User: A tryptophan sits on a strand at this site, alongside helices rich in nonpolar side chains. The target is a DUF1902 domain-containing protein from the Parcubacteria group, and the binder is a 120-residue nanobody.

Target: MNTPQKGKVRWIVFKDTDTWYASCLEFNIVESGDDARIALINMFDAMTGYIESVAKVKGSRYQALNQKPADEYEKLWVIANSDKKIKSPYTIDTFGYSSISK

Starting nanobody: EVQLVESGGGVVQPGGSLRLSCAASGFTFSSYFMSWVRQAPGKGPEWVSSITYSGIFTLYADSVKGRFTISRDNSKNTLYLQMNSLRPEDTALYYCAKEVLSFRSPPDYSSQGTLVTVSS

Predicted starting complex, target first:
Amino acid sequence: MNTPQKGKVRWIVFKDTDTWYASCLEFNIVESGDDARIALINMFDAMTGYIESVAKVKGSRYQALNQKPADEYEKLWVIANSDKKIKSPYTIDTFGYSSISK
Amino acid sequence: EVQLVESGGGVVQPGGSLRLSCAASGFTFSSYFMSWVRQAPGKGPEWVSSITYSGIFTLYADSVKGRFTISRDNSKNTLYLQMNSLRPEDTALYYCAKEVLSFRSPPDYSSQGTLVTVSS
């Protein structure tokens, strides 16, 4: 379970037509950018503000940091982690994990 | 101008530990993502780890997950890499870089690096 001080989230960078996107699955955050690197940076900027806002809520079980990802992005994660060639409406560039540490 | 100075490398046995430091100057350190990159003899550069502005989020290459820990101290303009359970394949020249996130992004400034040799 993710908290503002400890956790692990999945992220995925993908392209739709002319726009690059980066999605943090457990936060349901999606950001865009002119290239994959910029999209990823924008995503982490949004994640930082998001976690700081959640940290201000007393008594929270941090559901905002442990959301069920939107089905579309969960499917992209499955495709990205599969050895099989699976059709996708997006071009998947890269994916990984990020730790929450503080 | 921009300077990144690595230190802490050396020769260690497999299973050993080292802590690398990167002293930054000439830019607003706290405004940038920071990364460690390594280059093994005869191979191309390999991204190792990255850390966000505030240090809240960290990322690791699969080859180092669970063994390496990236951190930063923005008050000292310093980036760190704690390397545990070192293996011979970790032998490389290690350098820090601004905004390198493994996606073929060139570093904004290259440094001389610090050599890590893991040998039995």
């Amino acid at each position: 379970m993710n908290t503002p001080q400890k956790g692990k989230v999945r992220w995925i960078v993908f392209k739709d037509t002319d726009t690059w996107y980066a999605s943090c699955l457990e936060f349901n955050i999606v950001e865009s950018g002119d290239d994959a690197r910029i999209a990823l940076i924008n995503m982490f900027d949004a994640m930082t503000g998001y976690i700081e806002s959640v940290a201000k809520v007393k008594g929270s079980r941090y559901q905002a940091l442990n959301q069920k990802p939107a089905d579309e992005y969960e499917k992209l994660w499955v495709i990205a982690n599969s050895d099989k060639k699976i059709k996708s409406p997006y071009t998947i560039d890269t994916f990984g994990y990020s730790s929450i540490s503080k | 101008e921009v300077q990144l100075v690595e230190s802490g490398g050396g020769v260690v046995q497999p299973g050993g530990s080292l802590r690398l430091s990167c002293a930054a100057s000439g830019f607003t350190f706290s405004s940038y993502f920071m990364s460690w990159v390594r280059q093994a003899p005869g191979k191309g550069p390999e991204w190792v780890s990255s850390i966000t502005y505030s240090g809240i989020f960290t990322l690791y290459a699969d080859s180092v997950k669970g063994r390496f820990t990236i951190s930063r101290d923005n008050s000292k303009n310093t980036l760190y890499l704690q390397m545990n359970s070192l293996r011979p394949e970790d032998t490389a020249l290690y350098y820090c870089a601004k905004e390198v996130l493994s996606f073929r992004s060139p570093p904004d400034y290259s440094s001389q690096g610090t050599l890590v040799t893991v040998s039995s």

How should I read the comparisons?

Expert: Every structure and binding outcome here is predicted, not measured. Each round makes one or more substitutions in the incumbent, the best design so far, and compares the variant with it. Numbering is sequential along each chain, with no antibody scheme.

User: Would p.Thr58Glu make the nanobody worse or better at binding?

Expert: Worse, by prediction. Binder position 58 lies at the end of CDR2. Neither version has a reliably placed complex, so contacts cannot explain the difference. The starting design remains the incumbent.

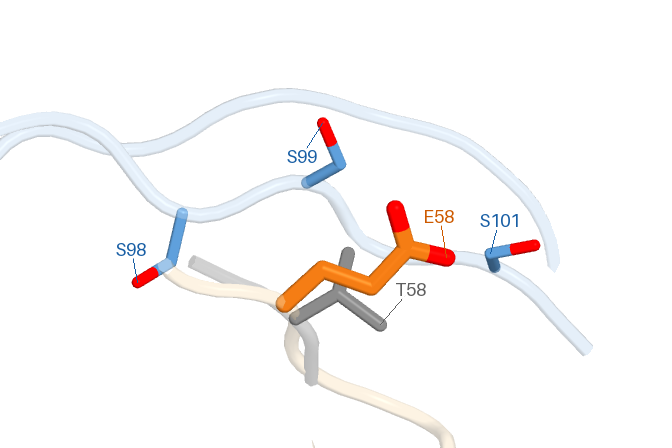
The p.Thr58Glu substitution, with the old side chain gray, the new one orange, and target Ser98, Ser99 and Ser101 blue. The close-ups each come from a single predicted structure, whose polar contacts are dashed; the description keeps to bonds found in a majority of the models.

User: Is the p.Phe33Gln variant a tighter or a looser binder than the incumbent?

Expert: Looser, as modelled. An aromatic ring in CDR1 becomes a polar amide, which may remove useful nonpolar surface, but neither design docks with enough certainty to tell. The binder keeps Phe33.

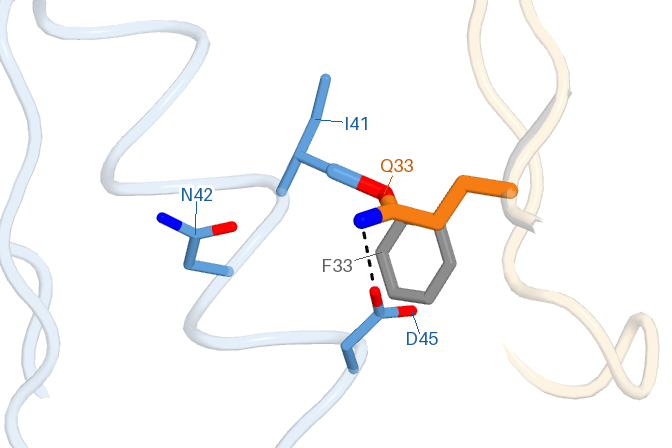
The p.Phe33Gln substitution near target Ile41, Asn42 and Asp45, with the old binder laid onto the new pose.

User: What do p.Ser54Lys and p.Ile56Glu together do to affinity?

Expert: They lower predicted affinity. Both put charges into CDR2, one in place of a hydrophobic side chain. There is no dependable pose before or after, and their effects cannot be separated. Neither is kept.

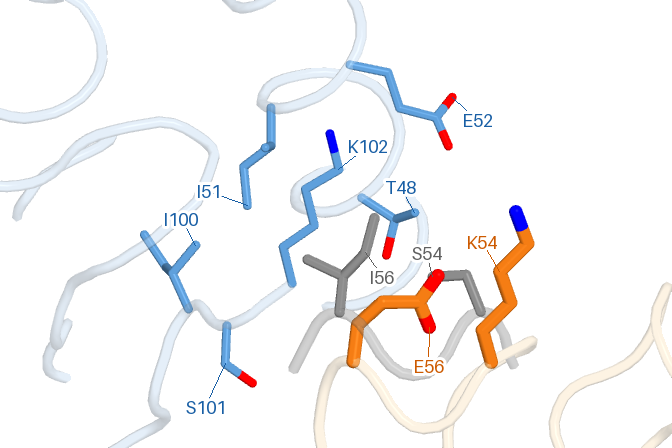
The p.Ser54Lys and p.Ile56Glu substitutions near target Thr48, Ile51, Glu52 and Lys102.

User: Would p.Thr58Gln make binding worse or better?

Expert: Better, the prediction says. The nanobody gains a well-defined pose, in which the backbone of its Gln58 hydrogen-bonds to target Ser98 and to the backbone of target Ser99, much as neighboring strands pair. These main-chain bonds do not in themselves explain the preference for glutamine. The variant becomes the incumbent.

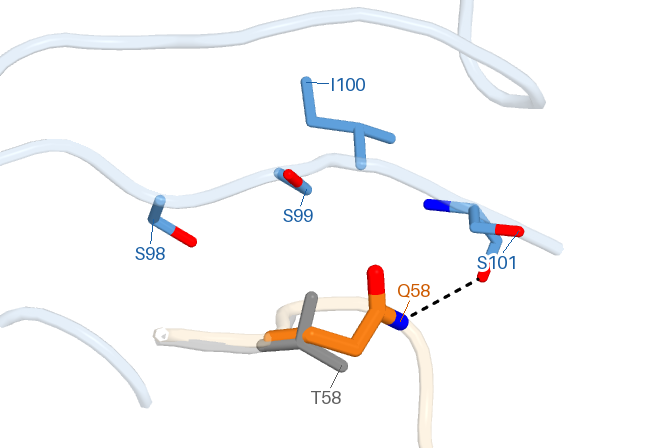
The p.Thr58Gln substitution beside target Ser98, Ser99, Ile100 and Ser101.

User: With p.Phe57Thr and p.Phe103Leu, is binding tighter or looser?

Expert: It is predicted to be far looser. In the incumbent, binder Phe57 in CDR2 nestles among target Phe27, Phe44, Met47, Thr48, Ile51 and Ile100, while binder Phe103 in CDR3 rests against target Trp11 and Leu40. The variant cannot be placed reliably. Threonine seems too small and polar for that pocket, though this round isolates neither substitution. The incumbent stands.

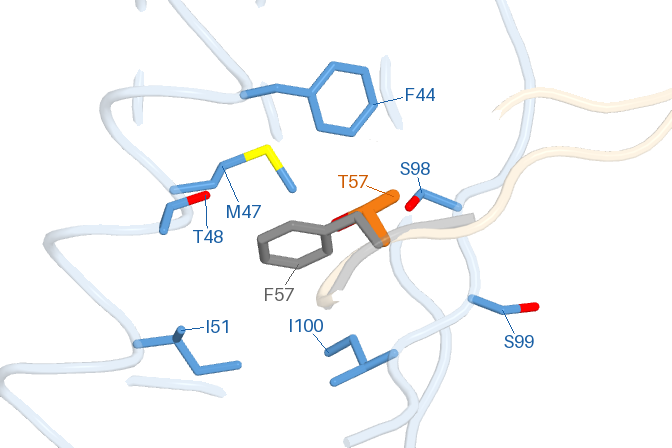
The p.Phe57Thr substitution, overlaid on the earlier pose, with target Phe44, Met47, Ile51 and Ile100.

User: What does pairing p.Tyr53Pro with p.Phe103Leu do to affinity?

Expert: It raises predicted affinity greatly. Binder Tyr53 only grazes target Ile41 and Asp45, and binder Phe103 lies against target Trp11 and Leu40. Neither replacement makes a lasting target contact, so contacts do not explain the gain. Proline might stiffen CDR2 in a useful shape, but the credit belongs to the pair, and both carry forward.

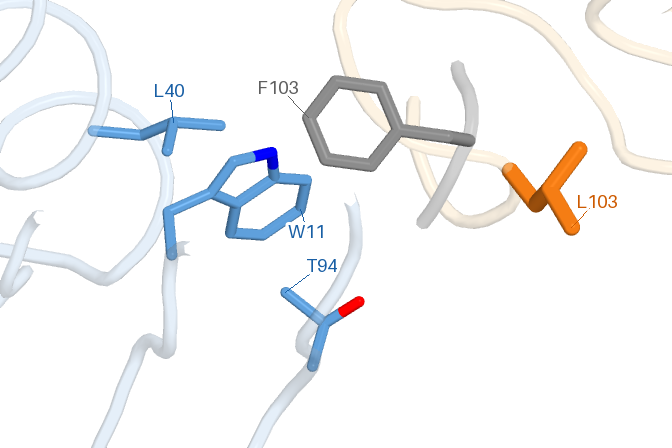
The p.Phe103Leu substitution near target Trp11, Leu40 and Thr94.

User: Would p.Phe57Ser leave this new incumbent worse or better at binding?

Expert: Far worse, as computed. The binder loses the ring that fills the pocket between the target's helical residues and its strand residue Ile100, and no trustworthy pose remains. Serine probably leaves that largely nonpolar space empty. The binder retains Phe57.

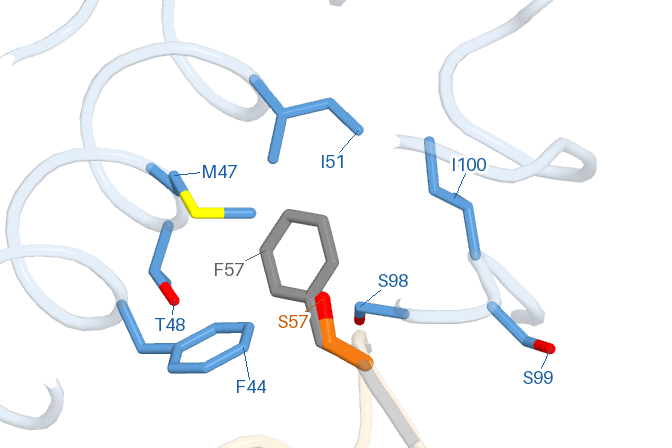
The p.Phe57Ser substitution, overlaid on the earlier pose, with target Phe44, Met47, Ile51 and Ile100.

User: Is a variant with p.Ser31Asn and p.Gln58Thr tighter or looser?

Expert: Looser, by prediction. Binder position 31 in CDR1 has no consistent target contact either way. Binder Thr58 keeps the main-chain bonds but lacks the hydrogen bond that Gln58 makes in this incumbent to the backbone of target Ser101, plausibly because it is shorter. The salt bridge from binder Glu99 to target Arg37 also disappears. Either substitution could contribute, and neither is kept.

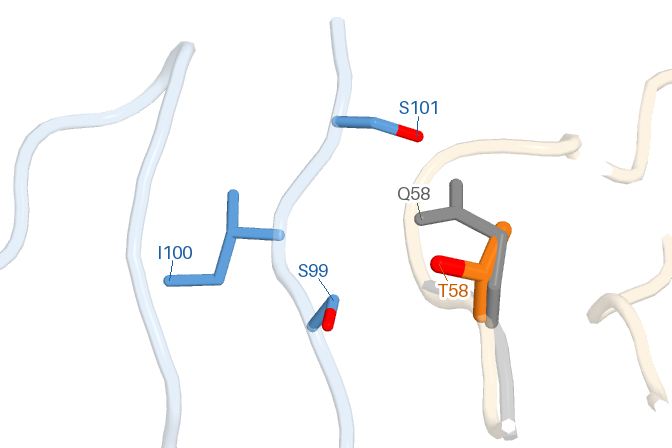
The p.Gln58Thr substitution beside target Ser99, Ile100 and Ser101.

User: How do p.Ile56Tyr and p.Leu59Asp affect affinity?

Expert: They lower it sharply in the prediction. Binder Ile56 leans on target Ile51 and pairs its backbone with target Ser101. Binder Leu59, just past CDR2, sits against target Trp11 and Phe44. The variant has no convincing pose. Burying aspartate against those rings would probably be costly, though the bulky tyrosine may also matter. Both are dropped.

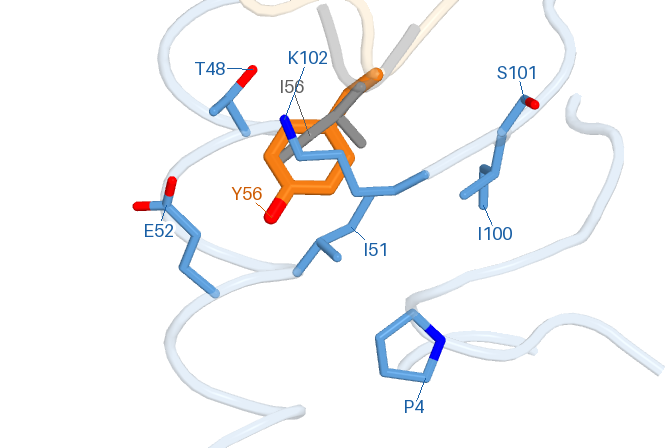
The p.Ile56Tyr substitution near target Thr48, Ile51, Glu52 and Ser101.

User: Would p.Phe33Gln with p.Ile56Val make binding worse or better?

Expert: Far worse, as modelled. In the incumbent, binder Phe33 covers Ile41 and Phe44 on the target helix, and binder Ile56 meets target Ile51 further along. Both substitutions trim nonpolar surface, which may be why the docking becomes uncertain, but their shares are unknown. The incumbent is unchanged.

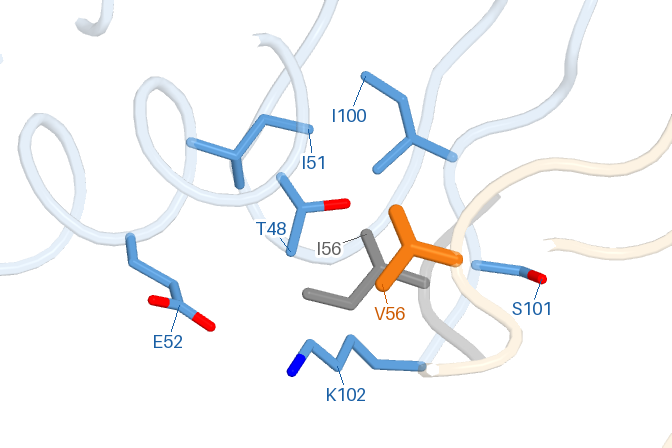
The p.Ile56Val substitution near target Thr48, Ile51, Ile100 and Ser101.

User: Is the p.Phe33Thr variant tighter or looser than the incumbent?

Expert: Far looser, according to the prediction. The ring lying on target Ile41 and Phe44 is gone, and the complex is no longer well defined. This single substitution ties the loss to binder position 33, where threonine is probably too short to cover the patch. It is not kept.

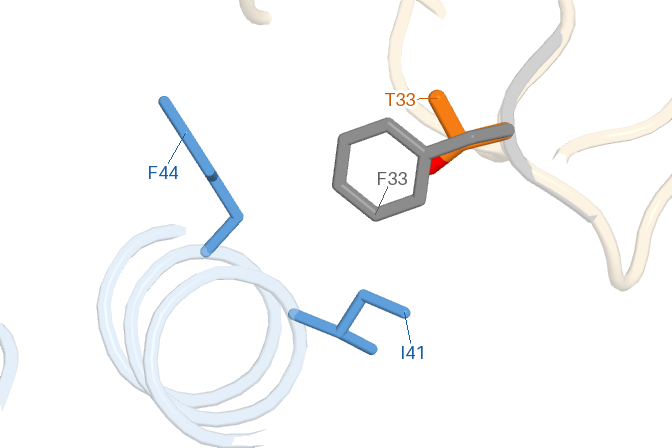
The p.Phe33Thr substitution, overlaid on the earlier pose, with target Ile41 and Phe44.

User: What does p.Phe33Arg do to affinity?

Expert: It lowers computed affinity greatly. Arginine has the length that threonine lacks, yet it too gives no reliable pose. Its charged, flexible side chain is presumably a poor substitute for a ring against target Ile41 and Phe44. Binder Phe33 stays.

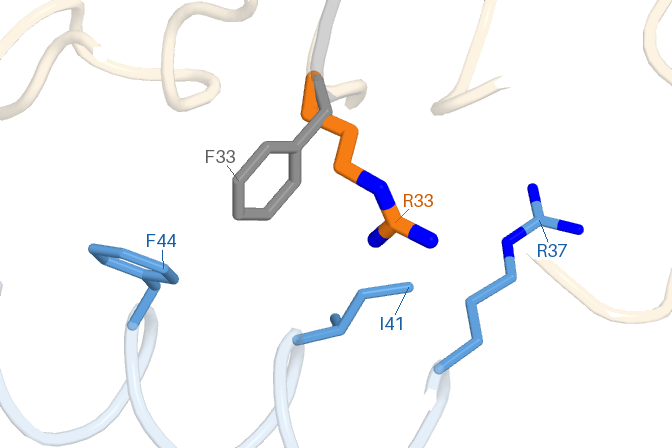
The p.Phe33Arg substitution, overlaid on the earlier pose, with target Arg37, Ile41 and Phe44.

User: Would p.Phe33Met plus p.Phe57Met be worse or better for binding?

Expert: Far worse, by prediction. Both binder rings touch target Phe44 and its neighbors, and with methionines the placement becomes uncertain. Since methionine is also nonpolar, this suggests that shape or rigidity matters at one position at least. Both phenylalanines remain.

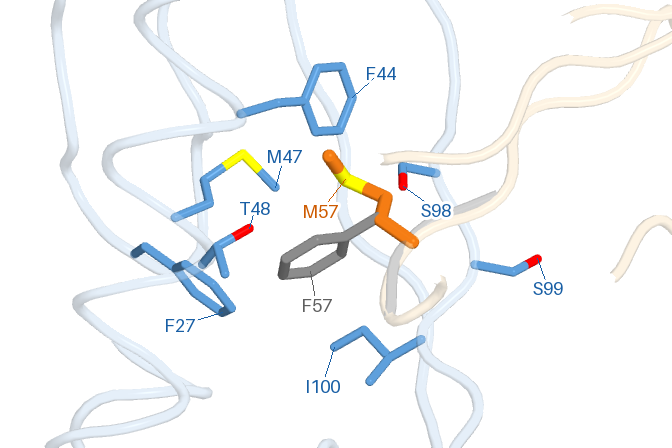
The p.Phe57Met substitution, overlaid on the earlier pose, with target Phe27, Phe44, Met47 and Ile100.

User: Does p.Leu59Tyr give a tighter or a looser binder?

Expert: A far looser one is predicted. Binder Leu59 fits against target Trp11 and Phe44, whereas the tyrosine variant has no dependable pose. A larger, flat side chain with a hydroxyl may not fit the space beside those rings. Leucine stays.

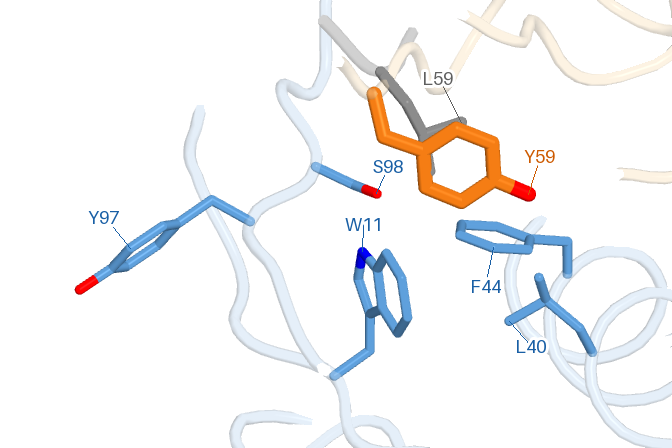
The p.Leu59Tyr substitution near target Trp11, Leu40, Phe44 and Tyr97.

User: What happens to affinity with p.Phe33Ile and p.Leu59Gly?

Expert: Modelled affinity falls steeply. Isoleucine replaces the ring on target Ile41 and Phe44, and glycine removes the side chain that meets target Trp11 and Phe44. No clear pose survives. Lost packing is a likely cause, although neither substitution is isolated. The incumbent holds.

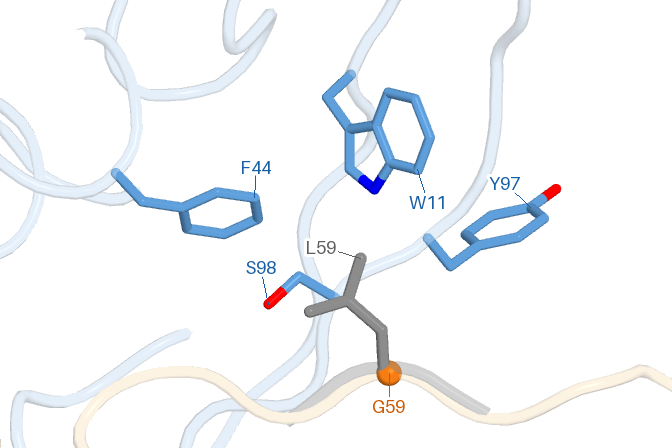
The p.Leu59Gly substitution, overlaid on the earlier pose, with target Trp11, Phe44, Tyr97 and Ser98.

User: Would p.Glu99Asp with p.Ser102Met make binding worse or better?

Expert: Far better, as predicted. Both lie in CDR3. Binder Asp99 keeps the salt bridge to target Arg37 with a shorter side chain, and binder Met102 settles against target Trp11, where serine has no stable contact. Elsewhere, binder Arg104 comes to rest against target Arg37, while binder Leu101 leaves target Ile41.

Methionine's pliable, nonpolar chain suits a broad indole ring, and the shorter acid may reposition the loop, but the gain cannot be assigned to either alone. Both join the incumbent.

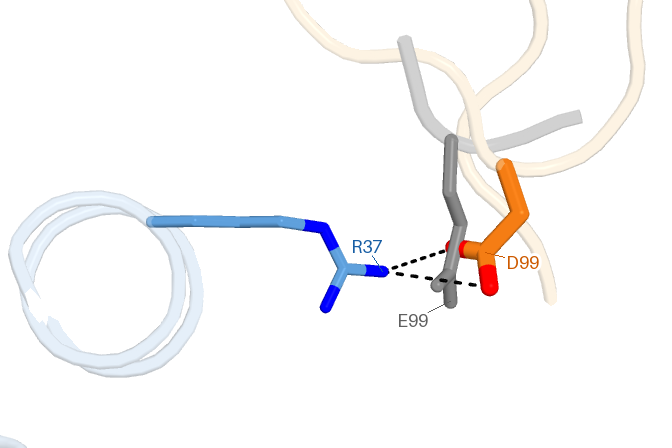
The p.Glu99Asp substitution beside target Arg37.

User: Against that incumbent, is p.Phe57Ile tighter or looser?

Expert: Far looser, as computed. Binder Phe57 still occupies the pocket around target Phe44, Met47 and Ile100, and with isoleucine the nanobody cannot be placed with confidence. Hydrophobicity alone seems insufficient, since a shorter, branched side chain probably cannot fill the space as the ring does. Phenylalanine is retained.

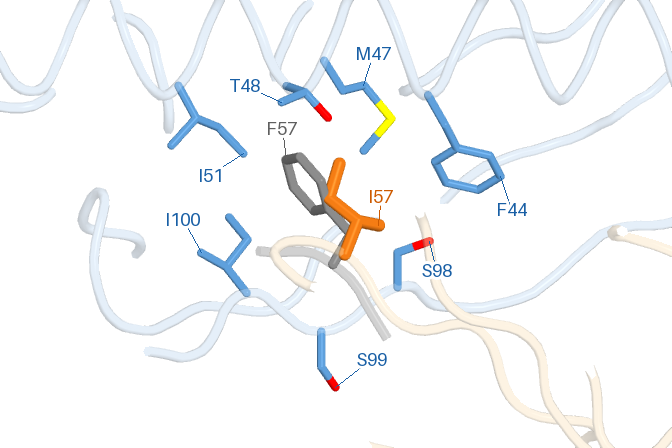
The p.Phe57Ile substitution among target Phe44, Met47, Thr48, Ile51 and Ile100.

User: What do p.Ser54Tyr and p.Gln58Asn do to affinity?

Expert: They lower predicted affinity greatly. Binder Ser54 only brushes target Thr48, and tyrosine adds just a glancing contact with target Glu52. Binder Asn58 keeps the main-chain bonds but loses glutamine's packing against target Ser99 and its hydrogen bond to the backbone of target Ser101. An amide one carbon shorter may fall out of reach, though the tyrosine could share the blame. Neither is kept.

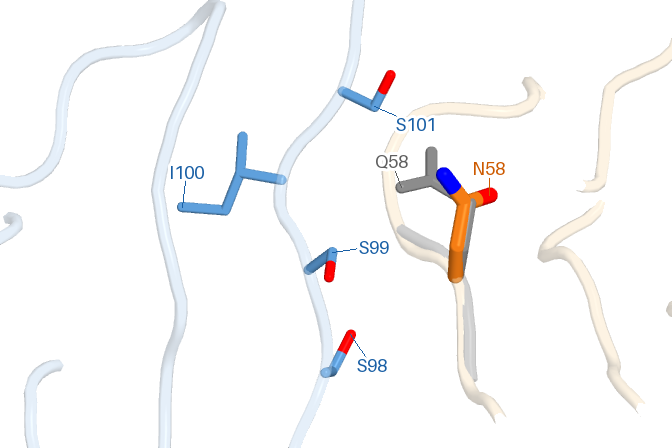
The p.Gln58Asn substitution beside target Ser98, Ser99, Ile100 and Ser101.

User: Which design ranks highest overall?

Expert: The one carrying p.Tyr53Pro, p.Thr58Gln, p.Glu99Asp, p.Ser102Met and p.Phe103Leu. It is predicted to bind far better than the start, with a confidently modelled interface.

Its sequence: EVQLVESGGGVVQPGGSLRLSCAASGFTFSSYFMSWVRQAPGKGPEWVSSITPSGIFQLYADSVKGRFTISRDNSKNTLYLQMNSLRPEDTALYYCAKDVLMLRSPPDYSSQGTLVTVSS

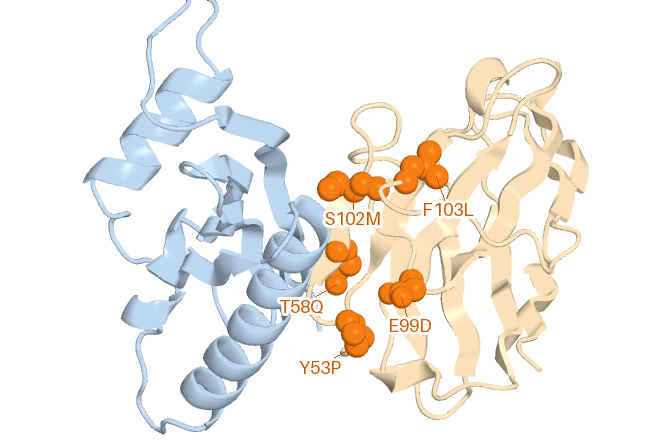
The whole final complex, with the target pale blue, the binder pale orange, and side chains that differ from the start as orange spheres.

User: What does this target want from a binder?

Expert: The predictions favor a closely fitted hydrophobic core around target Phe44. Binder Phe57 fills the adjoining pocket, binder Phe33 covers target Ile41 and Phe44, and binder Leu59 spans target Trp11 and Phe44. Binder Thr52 and Ile56 add packing against target Phe44 and Ile51, respectively.

Beside that core, they favor backbone bonds from binder positions 56 and 58 to the target strand running from Ser98 to Ser101. Glutamine does best of the residues tried at binder position 58, probably because it can reach the target's backbone.

In CDR3, the favored combination is binder Asp99 paired with target Arg37 and binder Met102 against target Trp11. In that design, binder Leu101 touches target Leu40, and binder Arg104 forms a salt bridge with target Asp93. Binder Pro53 and Leu103 are favored together, for reasons the contacts do not reveal.

The predictions argue against giving up the ring at binder position 33 or 57, against tyrosine at binder position 59, and, less certainly because those substitutions come in pairs, against charge at binder position 56 or 59 or a shortened side chain at 58.